The target was a DNA binding domain-containing protein of the excisionase family, from Propionivibrio.

Target sequence: MNDHSCTTSEAADALGICVRTVQLWVEQGRLRAWKTPGGHRRILRSSVDEQLRAREEACGAPAESFGVLIVEDDEVLRQMLVSKLKGISPKIELRVAGNGVEGLIKFGERPPQVLITDLIMPGLDGFHMLNTLVSSTQNRPLQIIAVTGLDDEEIVRNGGVPEGVVVFHKPIQASLLVSLVRAYYDGWHVRRVPPG

Starting minibinder: SESEELRRFFKEFRKRYRRMKREFERRGFNIEEDDERLELYEEALKFMIKRGGKEAKKARKILEFLKSLSPEERFKFARGLKFFLQGLQ

A model of the two together, with the target as the first chain:
């Protein structure tokens, strides 16, 4: 309804900073805000947009990149995947997480275009997360790849994986996984760079 | 097996999370705010710790890790929780 303002949480989300920092920026005059009768702050959306524009201009880089997030607690497998995926393109942003909490931190910071994740690990029930992500319209990865030590019986017992999720059982054929990611990168890259 | 232990952990976590969620809503908290969602997540872990048992050890490890996070990391985790917890209604 009111497109002229947003909550502190919405401003923090848009700016990639925490709510406390949003409040500091309001106090510093970098964001314009007022309080509702309920005590919540409303941030003027144009001031958020100004900060985003200024940051993009200072960086001189595109606003989007092709992100791959690898959530895997096995360090050897994680480093092997990083090494092989680096060879696709220097324009791919690779991020890693060694546990589920770290994975959610990195997803919350910047949802990836490709999520490579185990299905269950401490801090993350991947079965529930994947069901939520595939139904999402805004932050859904282009592709979700599960790399798991669970066998098919264990996967079925946990309710299965959603349609569209590609499952690689450990030990994986890394060349196949890399080829799949390359295909998604190539498809994404072509769409974002207009011909001519 | 470790996958069975994690399944039991998440079953218990969902049970405590749903109970705490009803309590927060009864008190008028808006659990769709990132800060309230994170607090609810942490309270569910604390409840599991109070009950004890095998699941309490995993809950304690997660809670200790969360307490070590910077304010920026806590915010990012709270945002990530949105994508994990929406299905636990």
């Amino acid at each position: 309804m009111n497109d002229h303002s947003c909550t502190t949480s919405e401003a923090a989300d848009a700016l990639g900073i925490c709510v406390r920092t949003v409040q500091l920026w309001v106090e510093q005059g970098r964001l314009r805000a007022w309080k509702t009768p309920g005590g919540h702050r409303r941030i003027l959306r144009s001031s958020v947009d100004e900060q985003l524009r200024a940051r993009e201009e200072a960086c001189g880089a595109p606003a989007e990149s092709f992100g791959v997030l690898i959530v895997e607690d096995d360090e050897v497998l994680r480093q092997m995947l990083v090494s092989k995926l680096k060879g696709i393109s220097p324009k791919i942003e690779l991020r890693v997480a060694g546990n589920g909490v770290e994975g959610l931190i990195k997803f919350g910071e910047r949802p990836p275009q490709v999520l490579i994740t185990d299905l269950i690990m401490p801090g993350l029930d991947g079965f529930h997360m994947l069901n939520t992500l595939v139904s999402s319209t805004q932050n859904r990865p282009l592709q979700i790849i599960a790399v798991t030590g669970l066998d098919d019986e264990e996967i079925v017992r946990n309710g299965g994986v959603p349609e569209g999720v590609v499952v690689f059982h450990k030990p994986i054929q890394a060349s196949l996984l890399v080829s799949l990611v390359r295909a998604y990168y190539d498809g994404w890259h072509v769409r974002r760079v207009p011909p001519g | 097996s470790e996958s069975e232990e994690l399944r039991r952990f998440f079953k218990e976590f969902r049970k405590r999370y749903r109970r705490m969620k009803r309590e927060f809503e009864r008190r008028g908290f808006n659990i769709e705010e990132d800060d309230e969602r994170l607090e609810l997540y942490e309270e569910a872990l604390k409840f599991m710790i109070k009950r004890g048992g095998k699941e309490a050890k995993k809950a304690r490890k997660i809670l200790e890790f969360l307490k070590s996070l910077s304010p920026e990391e806590r915010f990012k985790f709270a945002r990530g929780l949105k994508f994990f917890l929406q299905g636990l209604q």

All structures and binding effects described here were predicted by computation, and none was measured.

The first mutant, P71E + E73P, ranked lower than the starting design. Both positions lay in binder helix 4, where Pro71 had no persistent target contact and Glu73 only grazed the target's Ile105. The mutant could not be placed reliably on the target. Moving the proline further into the helix may have disturbed its backbone, although neither mutation was tested alone.

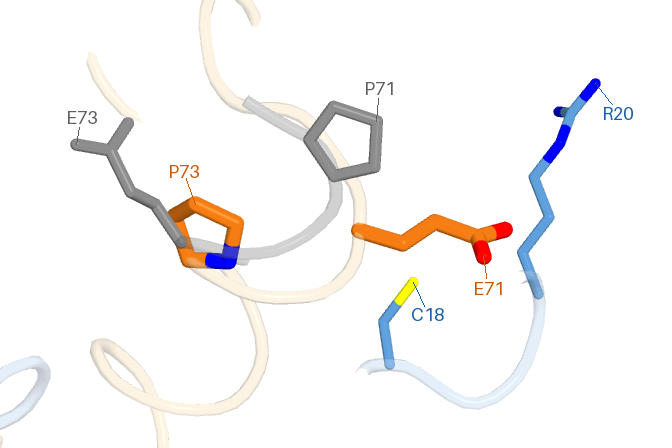
P71E + E73P laid onto the earlier pose near target Cys18 and Arg20, with old side chains gray, new ones orange and target residues blue. Here and below, any dashes link polar atoms that lie close in one sampled model; the discussion ignores those that don't recur across predictions.

With K76Y, also in helix 4, computed binding went up sharply. Lys76 had packed against target Ile105 and Glu109, forming a salt bridge with the latter. Tyrosine gave up the salt bridge, kept the packing and also covered Gly108. A glycine leaves an open patch on a helix, which a flat ring probably filled better than a flexible lysine. This mutant became the incumbent, the design against which further mutations were judged.

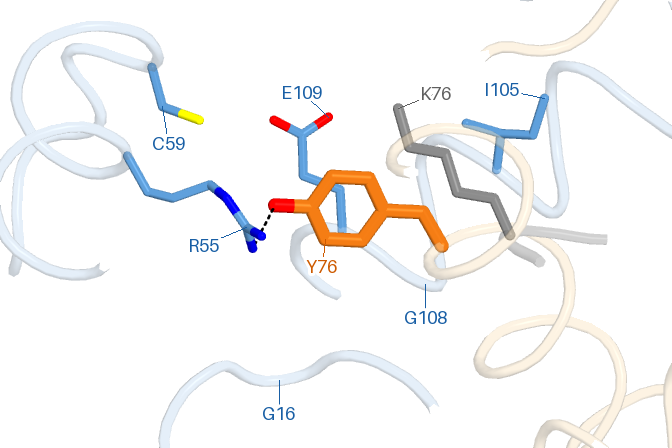
K76Y beside target Ile105, Gly108 and Glu109.

R7S + K82H greatly reduced predicted binding and left no dependable pose. Arg7, in binder helix 1, had rested on target Ile120 and Asn158 and hydrogen-bonded to Asn158, whereas Lys82 in helix 4 had no lasting contact. Serine was probably too short to replace the arginine, but a cost from the histidine could not be excluded.

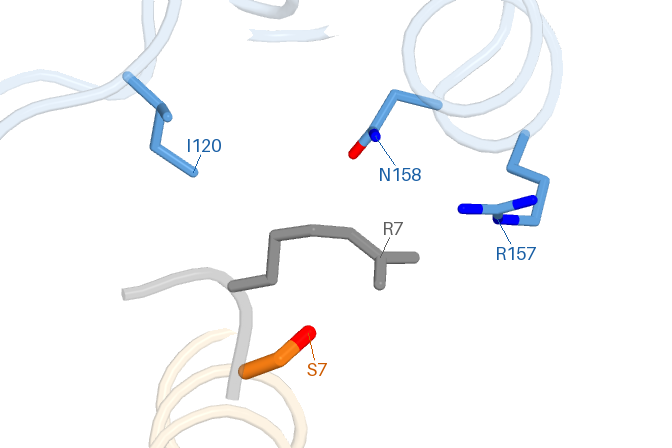
R7S laid onto the earlier pose, with target Ile120, Arg157 and Asn158.

F77R ranked far below the incumbent. From helix 4, Phe77 had packed against Val101, Leu104 and Ile105, a hydrophobic face of a target helix. The arginine mutant had no well-defined placement, consistent with the cost of burying a charge among aliphatic side chains.

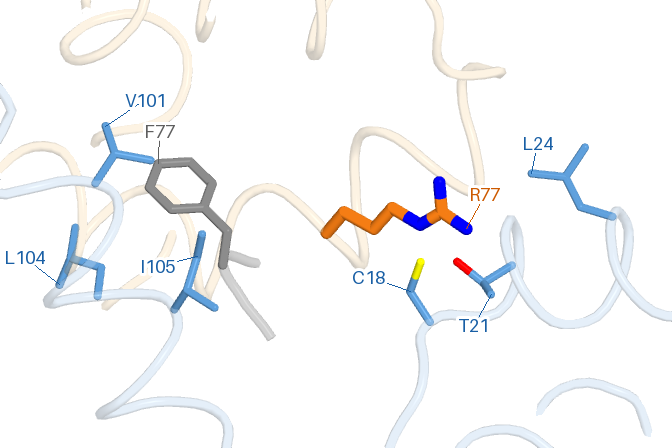
F77R superimposed on the earlier pose at target Val101, Leu104 and Ile105.

S3A + F84Y was expected to hurt binding severely. Ser3 in helix 1 had only brushed target Ile120, Leu150 and Glu154, while Phe84 in helix 4 had lain against Leu104 and Asp125. One mutation removed a hydroxyl and the other added one, but without a trustworthy pose the loss could not be assigned to either.

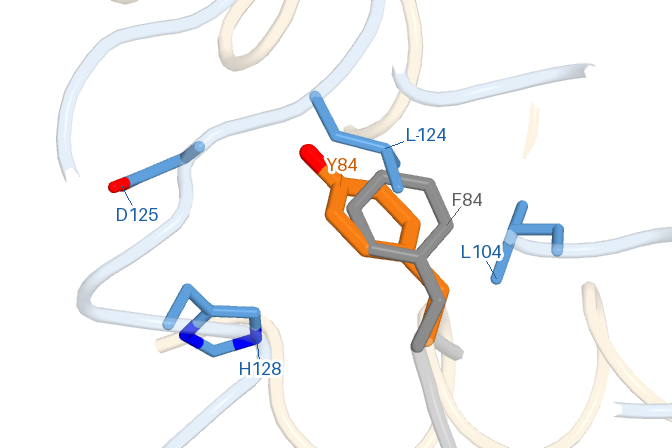
F84Y among target Leu104, Leu124, Asp125 and His128.

Computed binding also fell steeply with E72D + L81F, both in helix 4, and the pose became uncertain. The binder's Glu72 had made no regular contact, and its Leu81 had just reached target Leu104. A larger ring may have crowded the helix packing, though such sparse contacts did not explain the result.

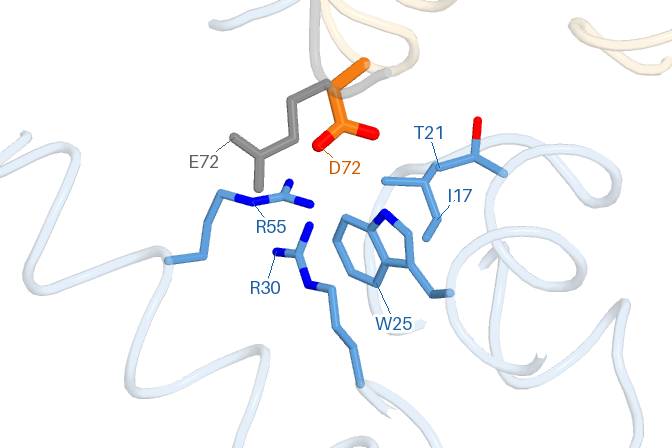
E72D laid onto the earlier pose near target Ile17, Thr21 and Trp25.

The mutant R74A + G87A ranked much lower and could not be positioned with confidence. Arg74 in helix 4 had no stable target partner, and Gly87, in the binder's terminal loop, had skimmed target His128 and Thr132. The loop may have needed the small size or backbone freedom of glycine, but the two mutations were not separated.

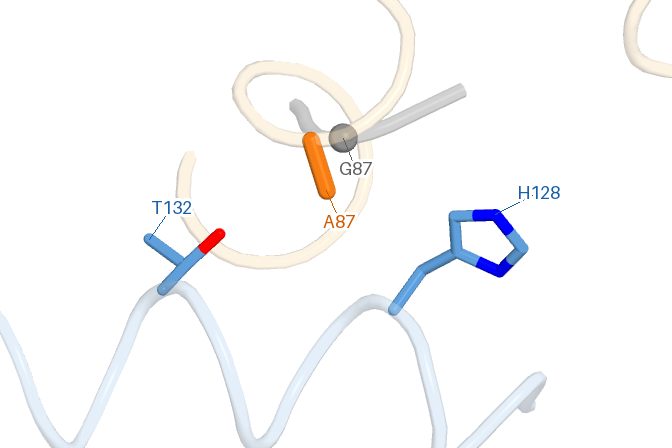
G87A next to target His128 and Thr132.

F10Y, in helix 1, sent computed binding far down. Phe10 had packed against a target loop at Ile120, Gly123, Leu124 and Asp125. The mutant yielded no credible pose, so the contacts could not show why a single added hydroxyl was so costly in this background.

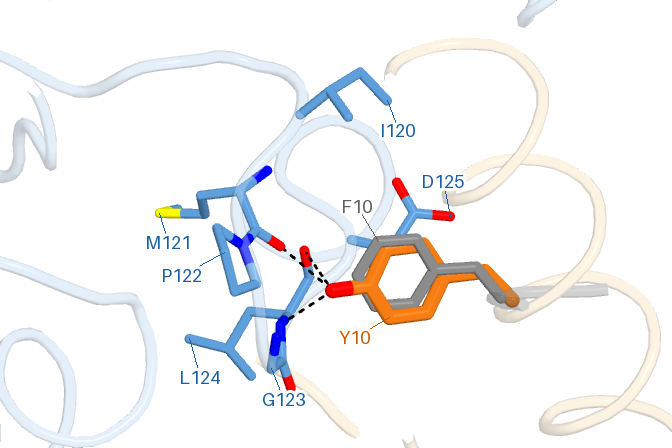
F10Y at the target loop from Ile120 to Asp125.

With S3H + F65Q, the modelled interface improved. In helix 1, His3 packed against target Ile120 and Leu150, which serine had scarcely reached, although the binder's Arg7 lost its packing on Ile120. In helix 3, Phe65 had lain on target Val101 and Glu102; glutamine retained Val101 and hydrogen-bonded to Asn99, plausibly suiting this partly polar surface. Either mutation could have supplied the gain, and both entered the incumbent.

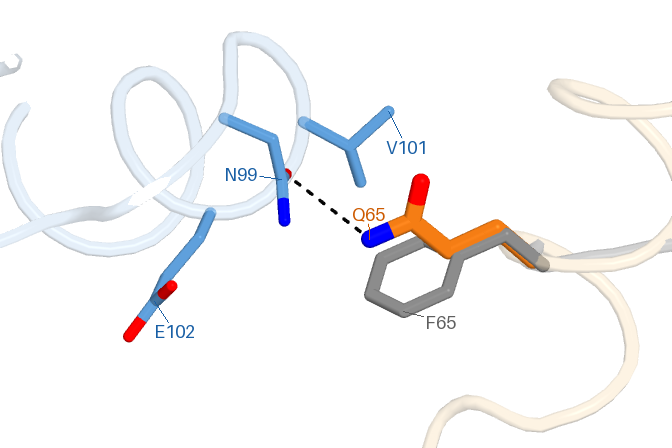
F65Q with target Asn99, Val101 and Glu102, the old binder laid onto the new pose.

L88F left predicted binding essentially unchanged. In the terminal loop, phenylalanine rested on target His128 as leucine had. The binder's Phe84 gained packing on target Leu124, and its Gly87 backbone hydrogen-bonded to Thr132, but these additions brought no clear benefit, and Leu88 was retained.

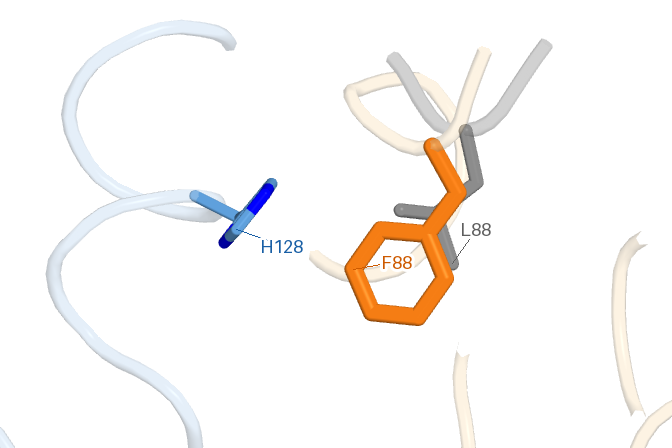
L88F against target His128, the old binder laid onto the new pose.

F10Y + F84Y ranked higher and became the incumbent. Tyr10 kept the packing on target Ile120, Leu124 and Asp125 and added hydrogen bonds to the backbone of Met121, Gly123 and Leu124. Tyr84 extended the phenylalanine's contacts with Leu104 and Asp125 to Leu124, His128 and Met129. It also hydrogen-bonded to the Asp125 backbone and, through its own backbone, to Thr132. The binder's Ile62 now met target Gly123 as well.

Exposed loop backbone offers good partners for a tyrosine hydroxyl. Yet F10Y alone and F84Y with S3A had both ranked far lower, so the benefit probably depended on pairing the tyrosines, on the presence of His3 and Gln65, or on both.

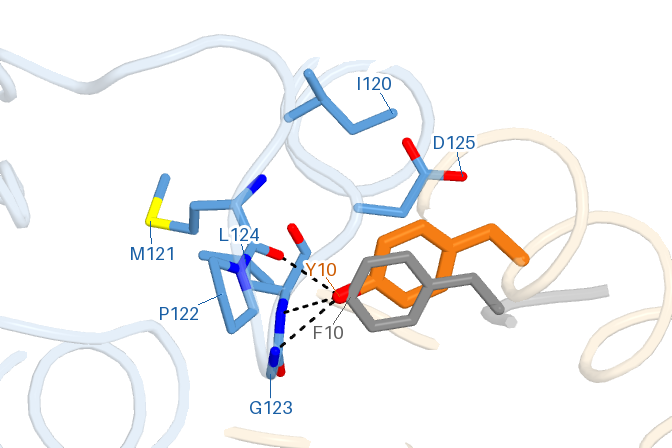
F10Y alongside target Ile120, Met121, Gly123, Leu124 and Asp125.

E72K + E73D made no appreciable difference to computed binding and was not adopted. Binder position 72 still had no consistent contact after the charge reversal, while Asp73 packed on target Ile105, which glutamate had only grazed. This end of helix 4 appeared to tolerate some exchange of charged residues.

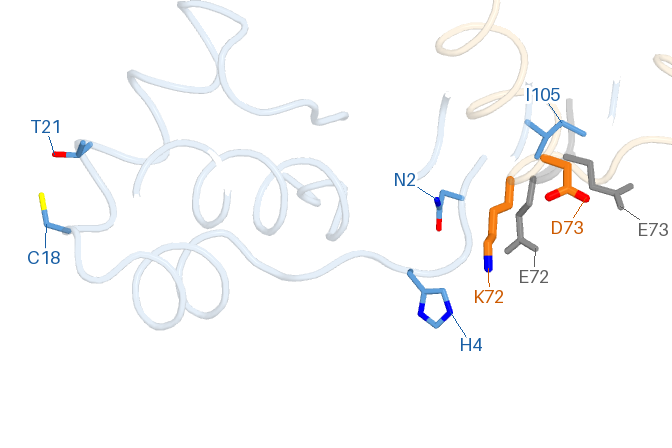
E72K + E73D, with target Cys18, Thr21 and Ile105.

Y76W + L81G, both in helix 4, caused a large drop in predicted binding, with no reliable pose. Tyr76 had covered target Ile105, Gly108 and Glu109, whereas Leu81 had been marginal to Leu104. Tryptophan may have been too bulky, or glycine may have destabilized the helix. Since the mutant containing L81F had also ranked far lower, Leu81 possibly mattered more than its contacts suggested.

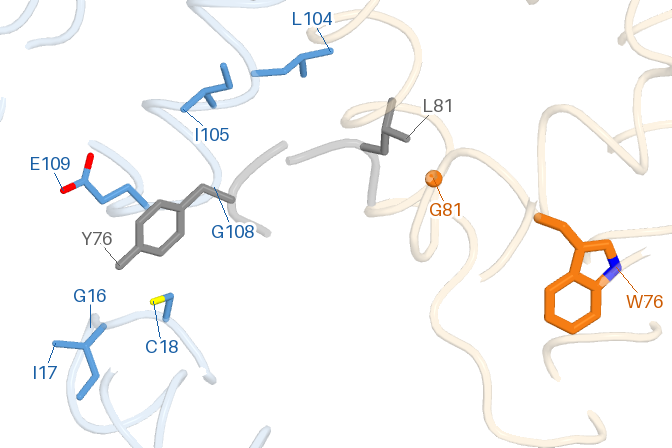
Y76W + L81G laid onto the earlier pose near target Leu104, Ile105, Gly108 and Glu109.

E73V + F77W likewise ranked far lower, and its placement was unresolved. The binder's Glu73 had lain at the fringe of target Ile105, and Phe77 squarely on Val101, Leu104 and Ile105. Taken with F77R, this suggested that the patch needed a nonpolar group of about phenylalanine's size, although valine, which favors helices poorly, may have contributed.

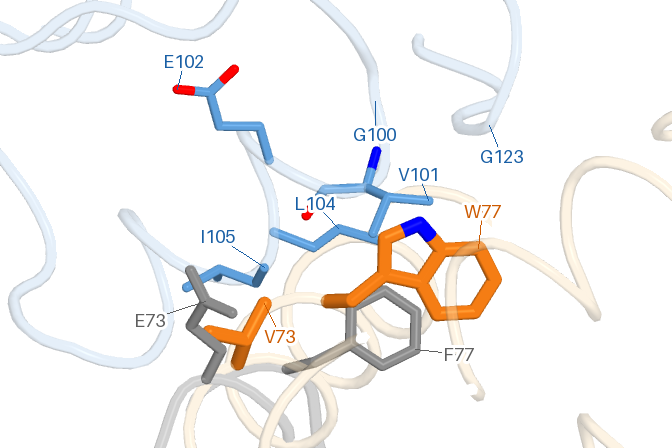
E73V + F77W overlaid on the earlier pose at target Val101, Leu104 and Ile105.

Under Y10N + R79W the modelled interface deteriorated markedly. Asn10 still hydrogen-bonded to the backbone of target Met121 and Gly123 but lost the ring's packing. In helix 4, Trp79 reached target Phe107 and Asn139 as well as Gly108, on which arginine had rested. The pose shifted: binder Phe9 met target Pro122 and Gly123, while His3, Leu6 and Ile62 lost their contacts with target Ile120, Met121 and Gly123, respectively. Hydrogen bonds without the ring seemed insufficient, though the tryptophan could also have driven the shift.

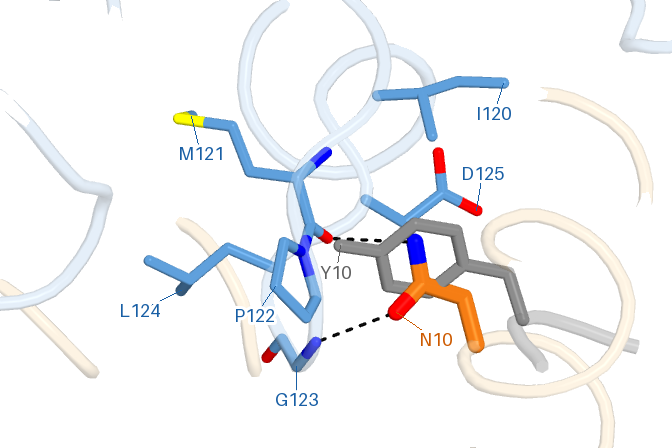
Y10N at the target loop from Ile120 to Asp125.

F75Y + F83L, in helix 4, reduced predicted binding. Phe75 had only brushed target Ile17, and tyrosine made no steady contact. Phe83 had packed against target Phe107, Pro111, Leu133 and Asn139, of which leucine kept only Phe107 and Asn139. The hydrogen bond from the binder's Tyr84 backbone to target Thr132 also disappeared. Underfilling of this largely hydrophobic site was the likelier cause, although F83L was not isolated.

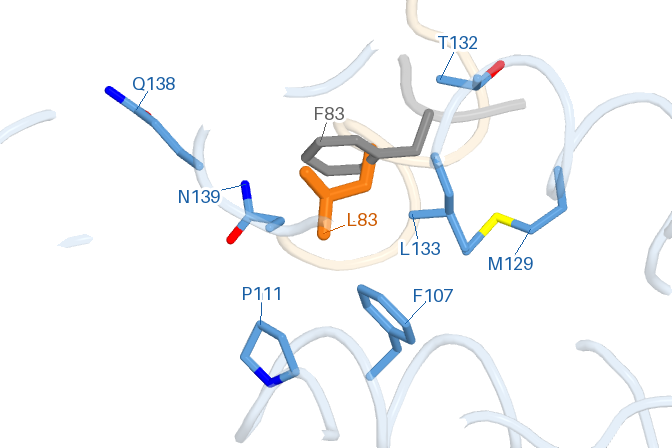
F83L among target Phe107, Pro111, Leu133 and Asn139.

L6E + R79N ranked well below the incumbent, a large loss accompanied by an uncertain pose. Leu6 in helix 1 had packed against target Ile120, Met121 and Pro122, a nonpolar stretch probably unsuited to a carboxylate. Asparagine may also have been too short to reach target Gly108 as Arg79 had.

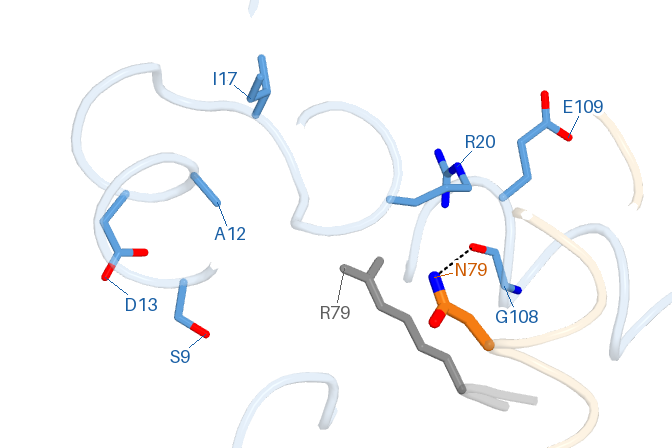
R79N near target Gly108 and Glu109.

With Y10E + I62H, computed binding went down heavily. Glu10 lost the tyrosine's hydrogen bonds and kept packing only on target Asp125, a residue of like charge. In helix 3, His62 merely skirted target Val101 and Gly123, whereas isoleucine had packed on Gly123. The binder shifted, bringing its Pro71 and Glu72 against target Trp34 and Leu44, and the hydrogen bonds from Gln65 to target Asn99 and from Tyr84 to target Thr132 were lost. As with Y10N, removal of the ring was a plausible cause, but not an isolated one.

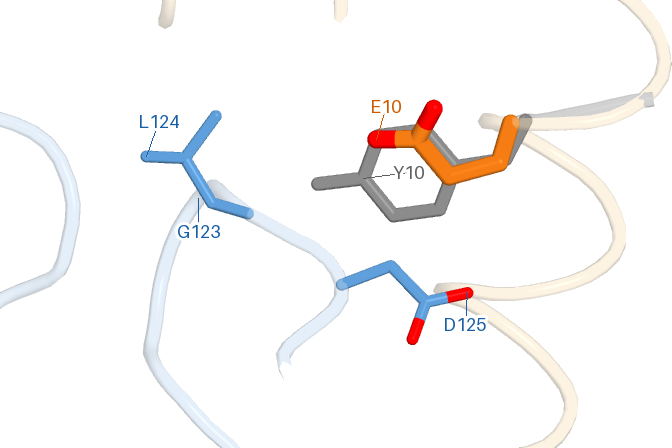
Y10E with target Gly123, Leu124 and Asp125, the old binder laid onto the new pose.

The best design overall carried S3H + F10Y + F65Q + K76Y + F84Y. It ranked far above the starting design, and its interface was predicted with confidence.

Final sequence: SEHEELRRFYKEFRKRYRRMKREFERRGFNIEEDDERLELYEEALKFMIKRGGKEAKKARKILEQLKSLSPEERFYFARGLKFYLQGLQ

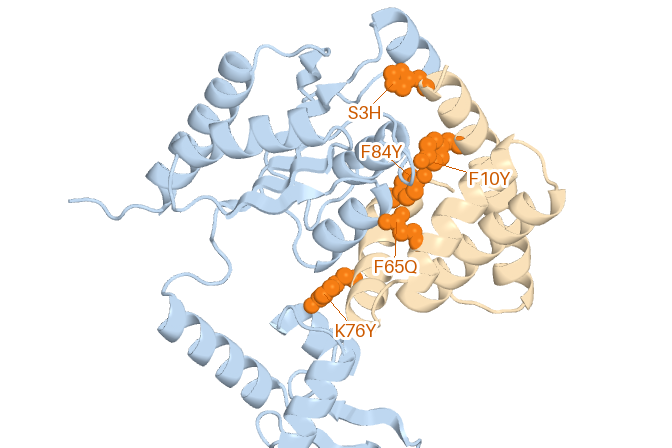
The whole final complex, with the target pale blue, the binder pale orange and the side chains that differ from the start as orange spheres.

The predictions favored aromatic side chains from binder helix 4 along the target's helical surface: tyrosine at 76 over Ile105, Gly108 and Glu109, phenylalanine at 77 on Val101, Leu104 and Ile105, and phenylalanine at 83 between Phe107, Pro111 and Leu133. At the target loop from Ile120 to Asp125, they favored nonpolar Leu6 and Ile62, with tyrosines at 10 and 84 combining ring packing and hydrogen bonds to the target backbone. These tyrosines helped only when introduced together, in a binder that already had His3 against target Ile120 and Leu150 and Gln65 bonded to target Asn99. Arg7 on target Asn158 and a salt bridge from Arg14 to target Asp125 completed the favored arrangement.

The predictions argued most directly against a charged arginine at binder position 77. Less certainly, because the mutations came in pairs, they disfavored a carboxylate at 6, loss of the ring at 10 or 83, tryptophan at 76, 77 or 79, shorter side chains at 7 or 79, replacement of Leu81 or Gly87, and proline at 73.